Q: How does an antibody hold on to a largely helical surface where nonpolar side chains lie among charged ones? That is the problem at this site on a stress-response A/B barrel domain-containing protein.

The target sequence is: MVEHVVLFKWKDDASAEAIEEVGRSIIALKDKVPGIIDLAYGEDFTKTRSQGFTHTLVVRMANKETVAFYDSHPEHVKVVTQIRLILDKILAMDIETPRHLPN

The starting antibody Fv is: VH: QVQLVQSGAEVKKPGASVKVSCKASGYTFTKNIIHWVRQAPGQGLEWMGYIFPVDGDTKYAQNFQDRVTMTRDTSISTAYMELSRLRSDDTAVYYCARTNGKDGSPALAYWGQGTTVTVSS VL: DIVMSQSPSSLSASVGDRVTITCKSSQSDPLFLYYNGKLAWYQQKPGKSPKLLIYWISSRESGVPDRFSGSGSGTDFTLTISSLQPEDFATYYCQQHFPGPTFGQGTKLEIK

Co-folded model of the target and the binder:
């Protein structure tokens, strides 16, 4: 299992409408890109420890090879193009987790 | 082991089309991306586009959007690149390549042997 | 569109020399800087297909000798060969990946 974690900060002049539209496009990736096991996207609600980032994406995928597949997929690239228009900062980490559950 | 084996050299006239094949083996064909890259004599590498064999989805470099078509046949693990309305400056070696996937990298670790396409009047 | 500029375009060096090749991206917006982390280096010998040397800026591909190293950040990247060997005579390409592969123009390394 791989968890692909991305933090976003949007430009100060980005409209709430533009931010929401990008969010819908990110969420829609779950149904458009093969190999996504699960996807979560949302706004940080605790705010004080986020270092200026406001939104988080977590994408669960089967393995490291799927990460490259996801990244290059044309539907993902369309969303990245929308993100670029309003993006101020981005931070990403990829972690590998065990396939089996504790217990 | 991963292998990409391309079709043989082609000689074409201006205005014709060429279709190059790339047969993949040693991995699950639908779980990776096939890129096409060309190299004119004495020149650098030029990316043409890629195809997702799982669904046939493609992205083409802007310079080739009007003339290139990339397809695949998953039953024989083969990708195809067709370039139409050939000109003399399309003379090049055409490569297929597959991504590494190692550590999530999109870098091109596996390359076909290349297919020489000569366009002459 | 992004341009990856390599320097020098060609060089001559002797066996045992330390060789440095640079690669610079034309774009510096936040998304391009993020994708520059995927930077790769390739070696190509005459008449042969390109060979992947380095991915993720500094990770060596399997079978690549440890005399090859990559470094850099932001828009500026370096391939270093710490002690040049006769088999290192080749052309070297950097590659950025956004939204698809973009190759540098190449650096031709000739042995004196």

A: It has to cover the nonpolar patches while giving nearby charges a partner or access to water. At the start, heavy-chain CDR-H2 sits around target Phe69 and Pro74, while light-chain CDR-L1 covers target Val80 and Leu87 and forms salt bridges with Asp71 and Arg84. All structures and outcomes here are computed predictions about the interface, not measurements. Numbering runs sequentially along each chain rather than following an antibody scheme.

Q: What does heavy-chain F52P do in the first round?

A: Phe52, in CDR-H2, rests against target Phe69, Ser72, His73 and Pro74. With proline, the design ranks far lower, so the start remains the template, the best design so far. The variant cannot be placed reliably on the target. Proline removes a broad ring and constrains the backbone, and either change could unsettle the loop.

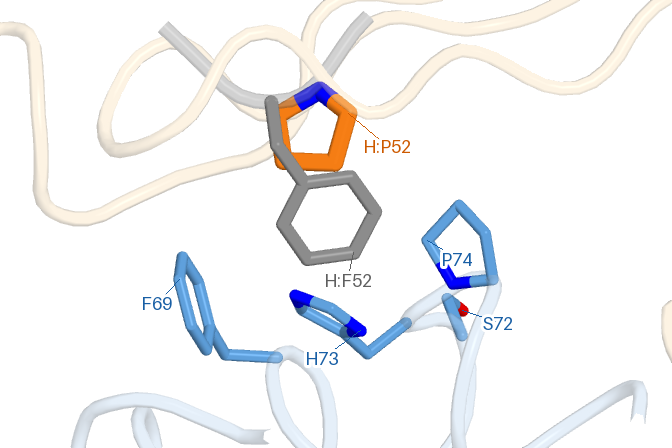
Heavy-chain F52P is overlaid on the earlier pose, with the old side chain gray, the new one orange, and target Phe69, Ser72, His73 and Pro74 blue. Throughout, dashed lines are the polar contacts of just the one model drawn; the text follows the consensus of the predictions, so the two can differ.

Q: What about heavy-chain T58V?

A: Thr58, in the same loop, only grazes target Pro74. The ranking is essentially unchanged, and the template stays. Valine makes the same marginal contact, which suggests that the threonine hydroxyl matters little here.

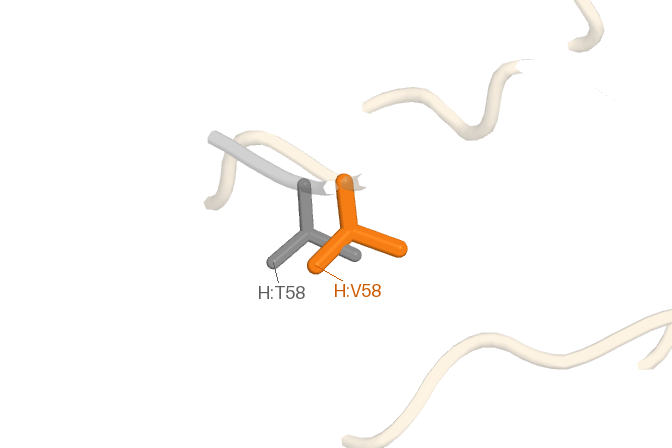
Heavy-chain T58V is shown with no target residue near enough to draw.

Q: And light-chain L31I?

A: Leu31, in CDR-L1, lies against target Val80, Arg84 and Leu87. The mutation is computed to be favorable and enters the template. Isoleucine keeps those partners. Elsewhere, light-chain Asp29 and Tyr35 settle against target Arg84 and Asp71 respectively, while heavy-chain Val54 loses touch with target Phe69. Branching closer to the backbone may seat the loop better while preserving its nonpolar contact.

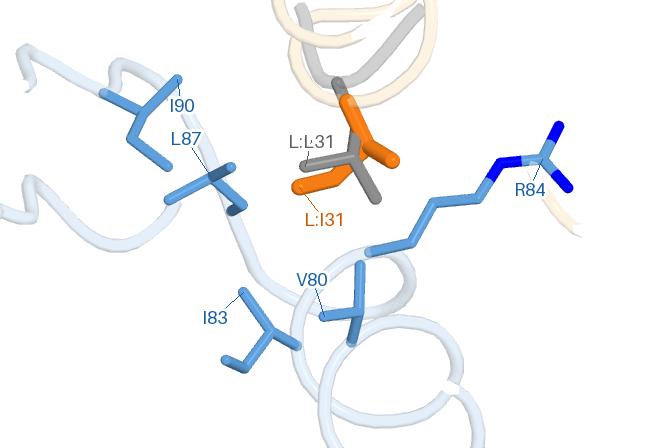
Light-chain L31I appears with target Val80, Ile83, Arg84, Leu87 and Ile90.

Q: How does light-chain H97A fare?

A: His97, in CDR-L3, has no consistent contact with the target. The alanine variant ranks lower and is set aside. Alanine makes no lasting contact either, so the contacts do not explain the result. Histidine may help support the neighboring loops.

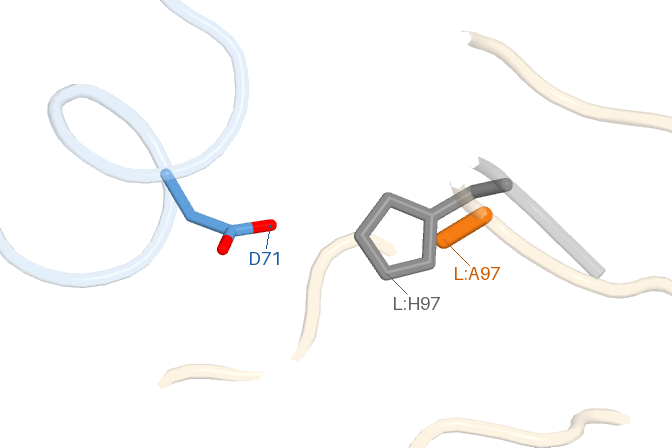
Light-chain H97A appears with target Asp71.

Q: What happens with heavy-chain T58Q?

A: Thr58 still sits at the fringe of target Pro74. This round ends about level, and threonine stays. Glutamine is just as peripheral, although light-chain Lys38 gains close contact with target Asp71. As with valine, the position seems too far out for the swap to matter.

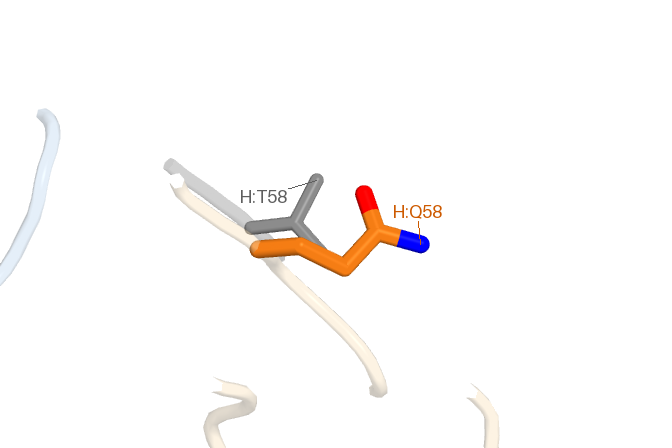
Heavy-chain T58Q is shown without target residues, as none lies close enough.

Q: What about heavy-chain G104Q?

A: Gly104, in CDR-H3, lightly brushes target Lys64, Val67 and Ala68. The mutation is computed to be strongly unfavorable and is dropped. No trustworthy arrangement of the complex emerges. There may be no room for a long side chain beside this helix, or the loop may need a backbone shape that glycine adopts easily.

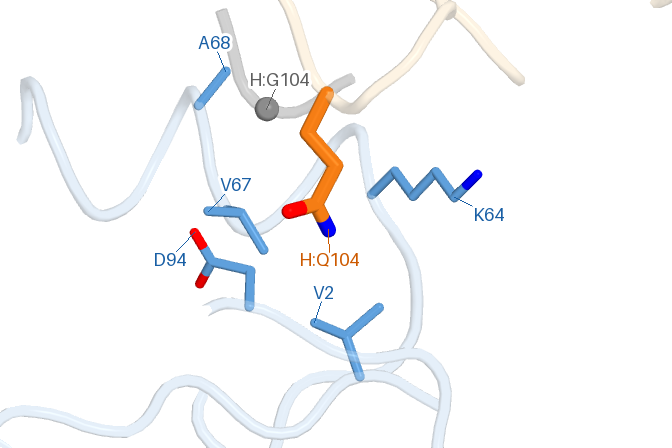
Heavy-chain G104Q appears with target Val2, Lys64, Val67, Ala68 and Asp94.

Q: How does light-chain F32I compare?

A: Phe32, in CDR-L1, leans on target Arg84. The variant ranks higher and becomes the template, now with isoleucine at light-chain positions 31 and 32. Ile32 still meets Arg84, and light-chain Gln27 gains a hydrogen bond to that arginine. A smaller nonpolar side chain may cover the arginine's hydrocarbon stem while letting polar partners reach its charged tip.

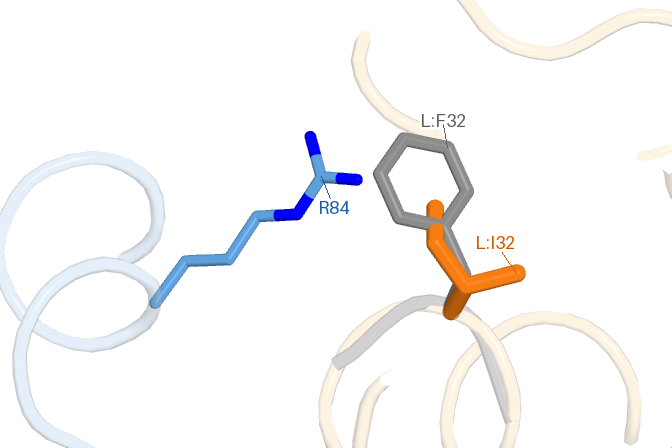
Light-chain F32I appears beside target Arg84.

Q: And heavy-chain A109D?

A: Ala109, in CDR-H3, makes no sustained contact with the target. The mutation is computed to be roughly neutral and is not kept. Aspartate also stays clear of the target, so its charge probably has little to act on across the interface.

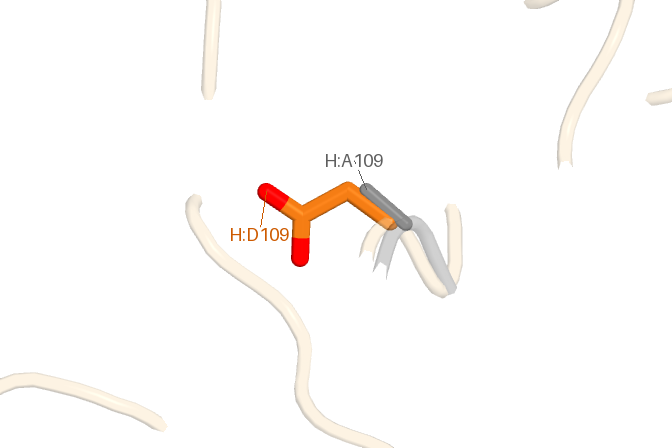
Heavy-chain A109D is shown with no target residue within drawing range.

Q: What does light-chain I31L do, now that Ile32 is in place?

A: Ile31 touches target Val80, Arg84 and Leu87. Restoring leucine ranks lower, so isoleucine stays. Leucine reaches the same residues, but light-chain Asp29 loses the snug fit against target Arg84 that arrived with Ile31. The preference therefore holds with either neighbor at position 32, and since the two residues are isomers, shape is the likely cause.

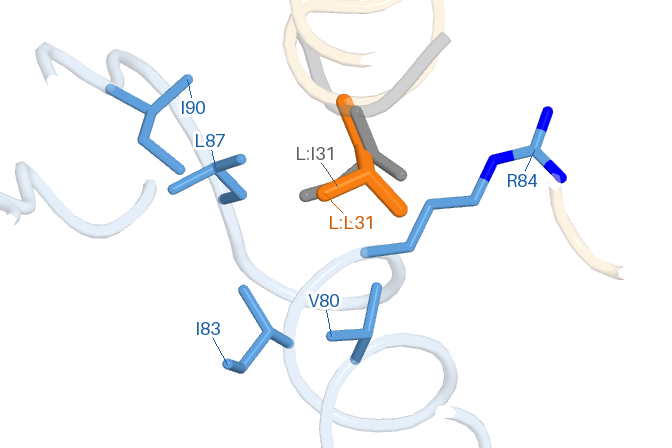
Light-chain I31L appears with target Val80, Ile83, Arg84, Leu87 and Ile90.

Q: What about heavy-chain F52H?

A: Phe52 spans target Phe69, Ser72, His73 and Pro74. Histidine ranks about the same, and the template keeps phenylalanine. The new ring retains those contacts except Ser72. Taken with the proline result, this suggests that a flat ring suits the spot, even a smaller and more polar one.

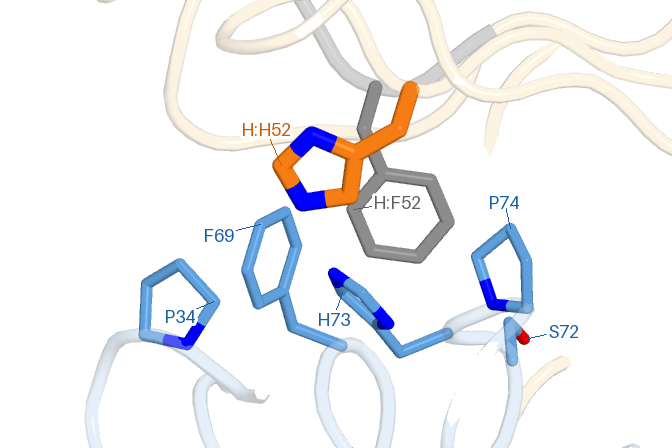
Heavy-chain F52H appears with target Pro34, Phe69, Ser72, His73 and Pro74.

Q: How does heavy-chain D57H fare?

A: Asp57, in CDR-H2, holds its negative charge near that of target Glu75. The ranking hardly moves, and the template is unchanged. Histidine removes that pairing and lies against target His73. Perhaps the repulsion is mild, or the bulkier ring has a cost that cancels the relief.

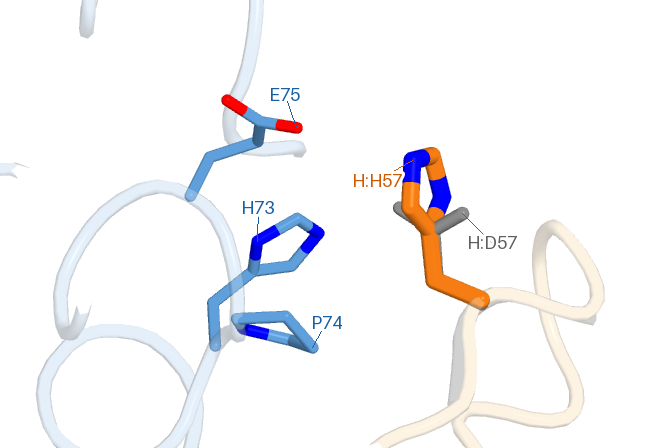
Heavy-chain D57H appears with target His73, Pro74 and Glu75.

Q: What happens when heavy-chain F52Q and light-chain I31N come together?

A: Heavy-chain Phe52 covers the patch around target Phe69 and Pro74, and light-chain Ile31 covers target Val80, Arg84 and Leu87. The pair ranks far lower and is discarded. The prediction gives no dependable placement from which to read contacts. Polar amides probably make poor cover for these patches, but neither mutation is tested alone, so the loss cannot be divided between them.

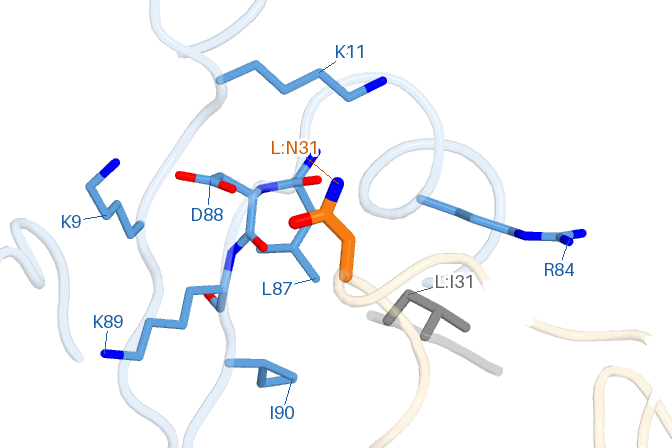
Light-chain I31N is overlaid on the earlier pose, with target residues including Arg84, Leu87, Asp88 and Ile90.

Q: And light-chain P30R?

A: Pro30, in CDR-L1, nestles against target Leu87 and Asp88. The mutation is computed to be unfavorable, so proline stays. Arginine still touches Asp88 and forms a hydrogen bond to its backbone, but gives up Leu87. The new bond apparently does not repay the loss of nonpolar contact or of proline's rigidity.

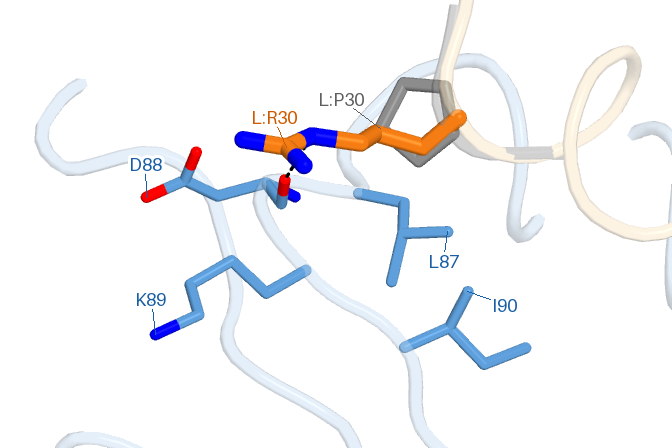
Light-chain P30R appears with target Leu87, Asp88, Lys89 and Ile90.

Q: What does heavy-chain K59V do?

A: Lys59, in CDR-H2, lies along target Val77. The variant ranks roughly level with the template and is not carried forward. Valine contacts target Pro74 instead, and heavy-chain Asp57 is no longer close to target Glu75. This looks like an even trade between nonpolar contacts.

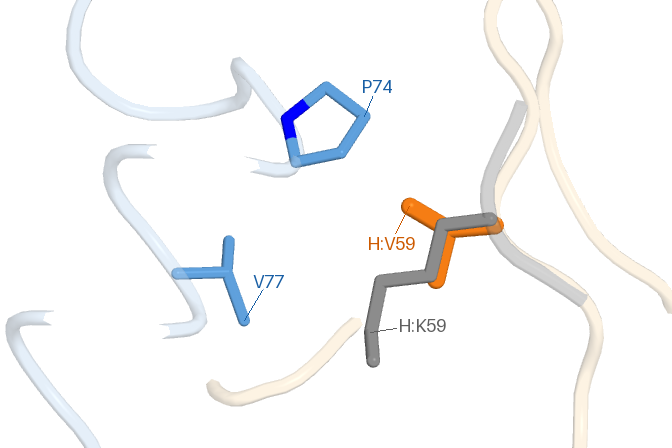
Heavy-chain K59V appears with target Pro74 and Val77.

Q: What about heavy-chain D57A together with heavy-chain P106A?

A: Asp57 sits near the like charge of target Glu75, while Pro106, in CDR-H3, skims target Ala68, Asp71 and Ser72. The pair is computed to be favorable, and both mutations join the template. Ala57 rests on target Pro74, and Ala106 remains in faint contact with Ala68 and Ser72. Heavy-chain Val54 now reaches target Pro34, and heavy-chain Asp55 gains a hydrogen bond to target His73.

A small, neutral residue may let CDR-H2 settle closer, or removing proline may relax CDR-H3, but this round cannot separate the two. Charge relief alone is a doubtful explanation, because D57H also removes the charge and brings no gain.

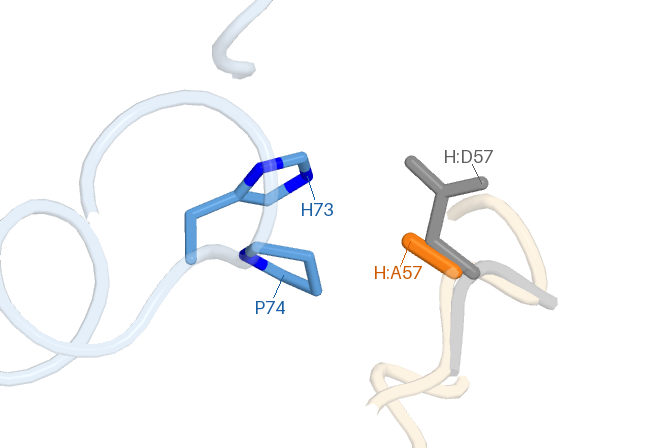
Heavy-chain D57A appears with target His73 and Pro74.

Q: How does light-chain P99L compare?

A: Pro99, in CDR-L3, makes only glancing contact with target Val77. Leucine ranks far lower and is not kept. It reaches target Val80, but light-chain Tyr35 loses both its hydrogen bond and its close contact with target Asp71. Proline may hold a loop shape that keeps the light chain aligned, which the larger leucine could disturb.

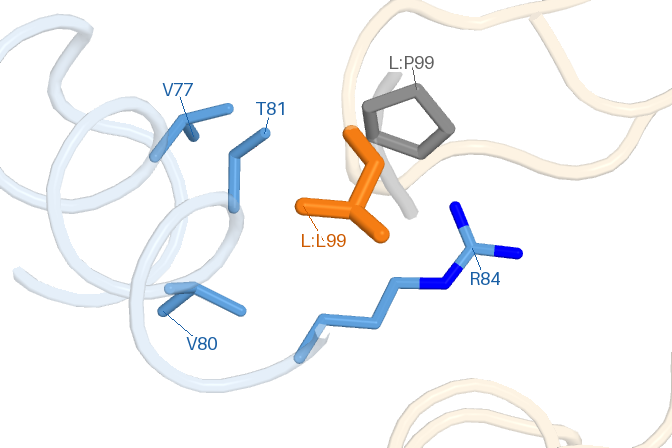
Light-chain P99L appears with target Val77, Val80, Thr81 and Arg84.

Q: Which design ranks highest overall?

A: The one carrying light-chain L31I and F32I with heavy-chain D57A and P106A. It ranks far higher than the start, and its interface is predicted with confidence.

Its sequence is: VH: QVQLVQSGAEVKKPGASVKVSCKASGYTFTKNIIHWVRQAPGQGLEWMGYIFPVDGATKYAQNFQDRVTMTRDTSISTAYMELSRLRSDDTAVYYCARTNGKDGSAALAYWGQGTTVTVSS VL: DIVMSQSPSSLSASVGDRVTITCKSSQSDPIILYYNGKLAWYQQKPGKSPKLLIYWISSRESGVPDRFSGSGSGTDFTLTISSLQPEDFATYYCQQHFPGPTFGQGTKLEIK

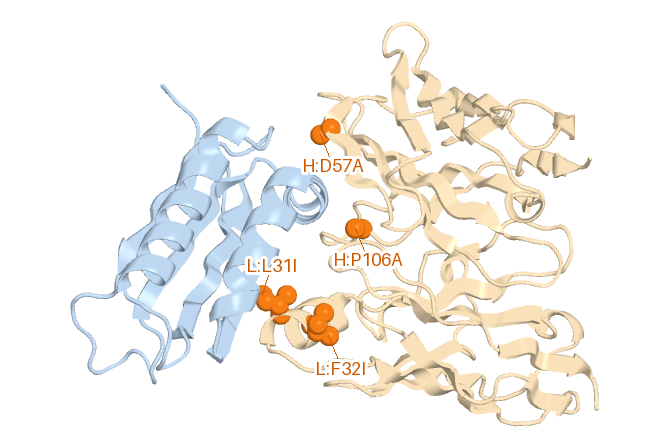
The whole final complex shows the target in pale blue and the antibody in pale orange, with side chains that differ from the start as orange spheres.

Q: So what does this target want from a binder?

A: On the light chain, the predictions favor compact, branched nonpolar side chains at positions 31 and 32, facing the patch formed by target Val80, Arg84 and Leu87. Polar partners surround them: light-chain Gln27 and Asp29 for target Arg84, and light-chain Tyr35 and Lys38 for target Asp71.

On the heavy chain, they favor a flat ring at position 52 against target Phe69, His73 and Pro74, glycine at 104, and alanines at 57 and 106 taken together. Heavy-chain positions 58, 59 and 109 tolerate the substitutions tried.

They argue against proline at heavy-chain 52, a long side chain at heavy-chain 104, and polar amides at heavy-chain 52 and light-chain 31 together. They also favor keeping light-chain Pro30, His97 and Pro99, which may shape the loops even where they make little direct contact.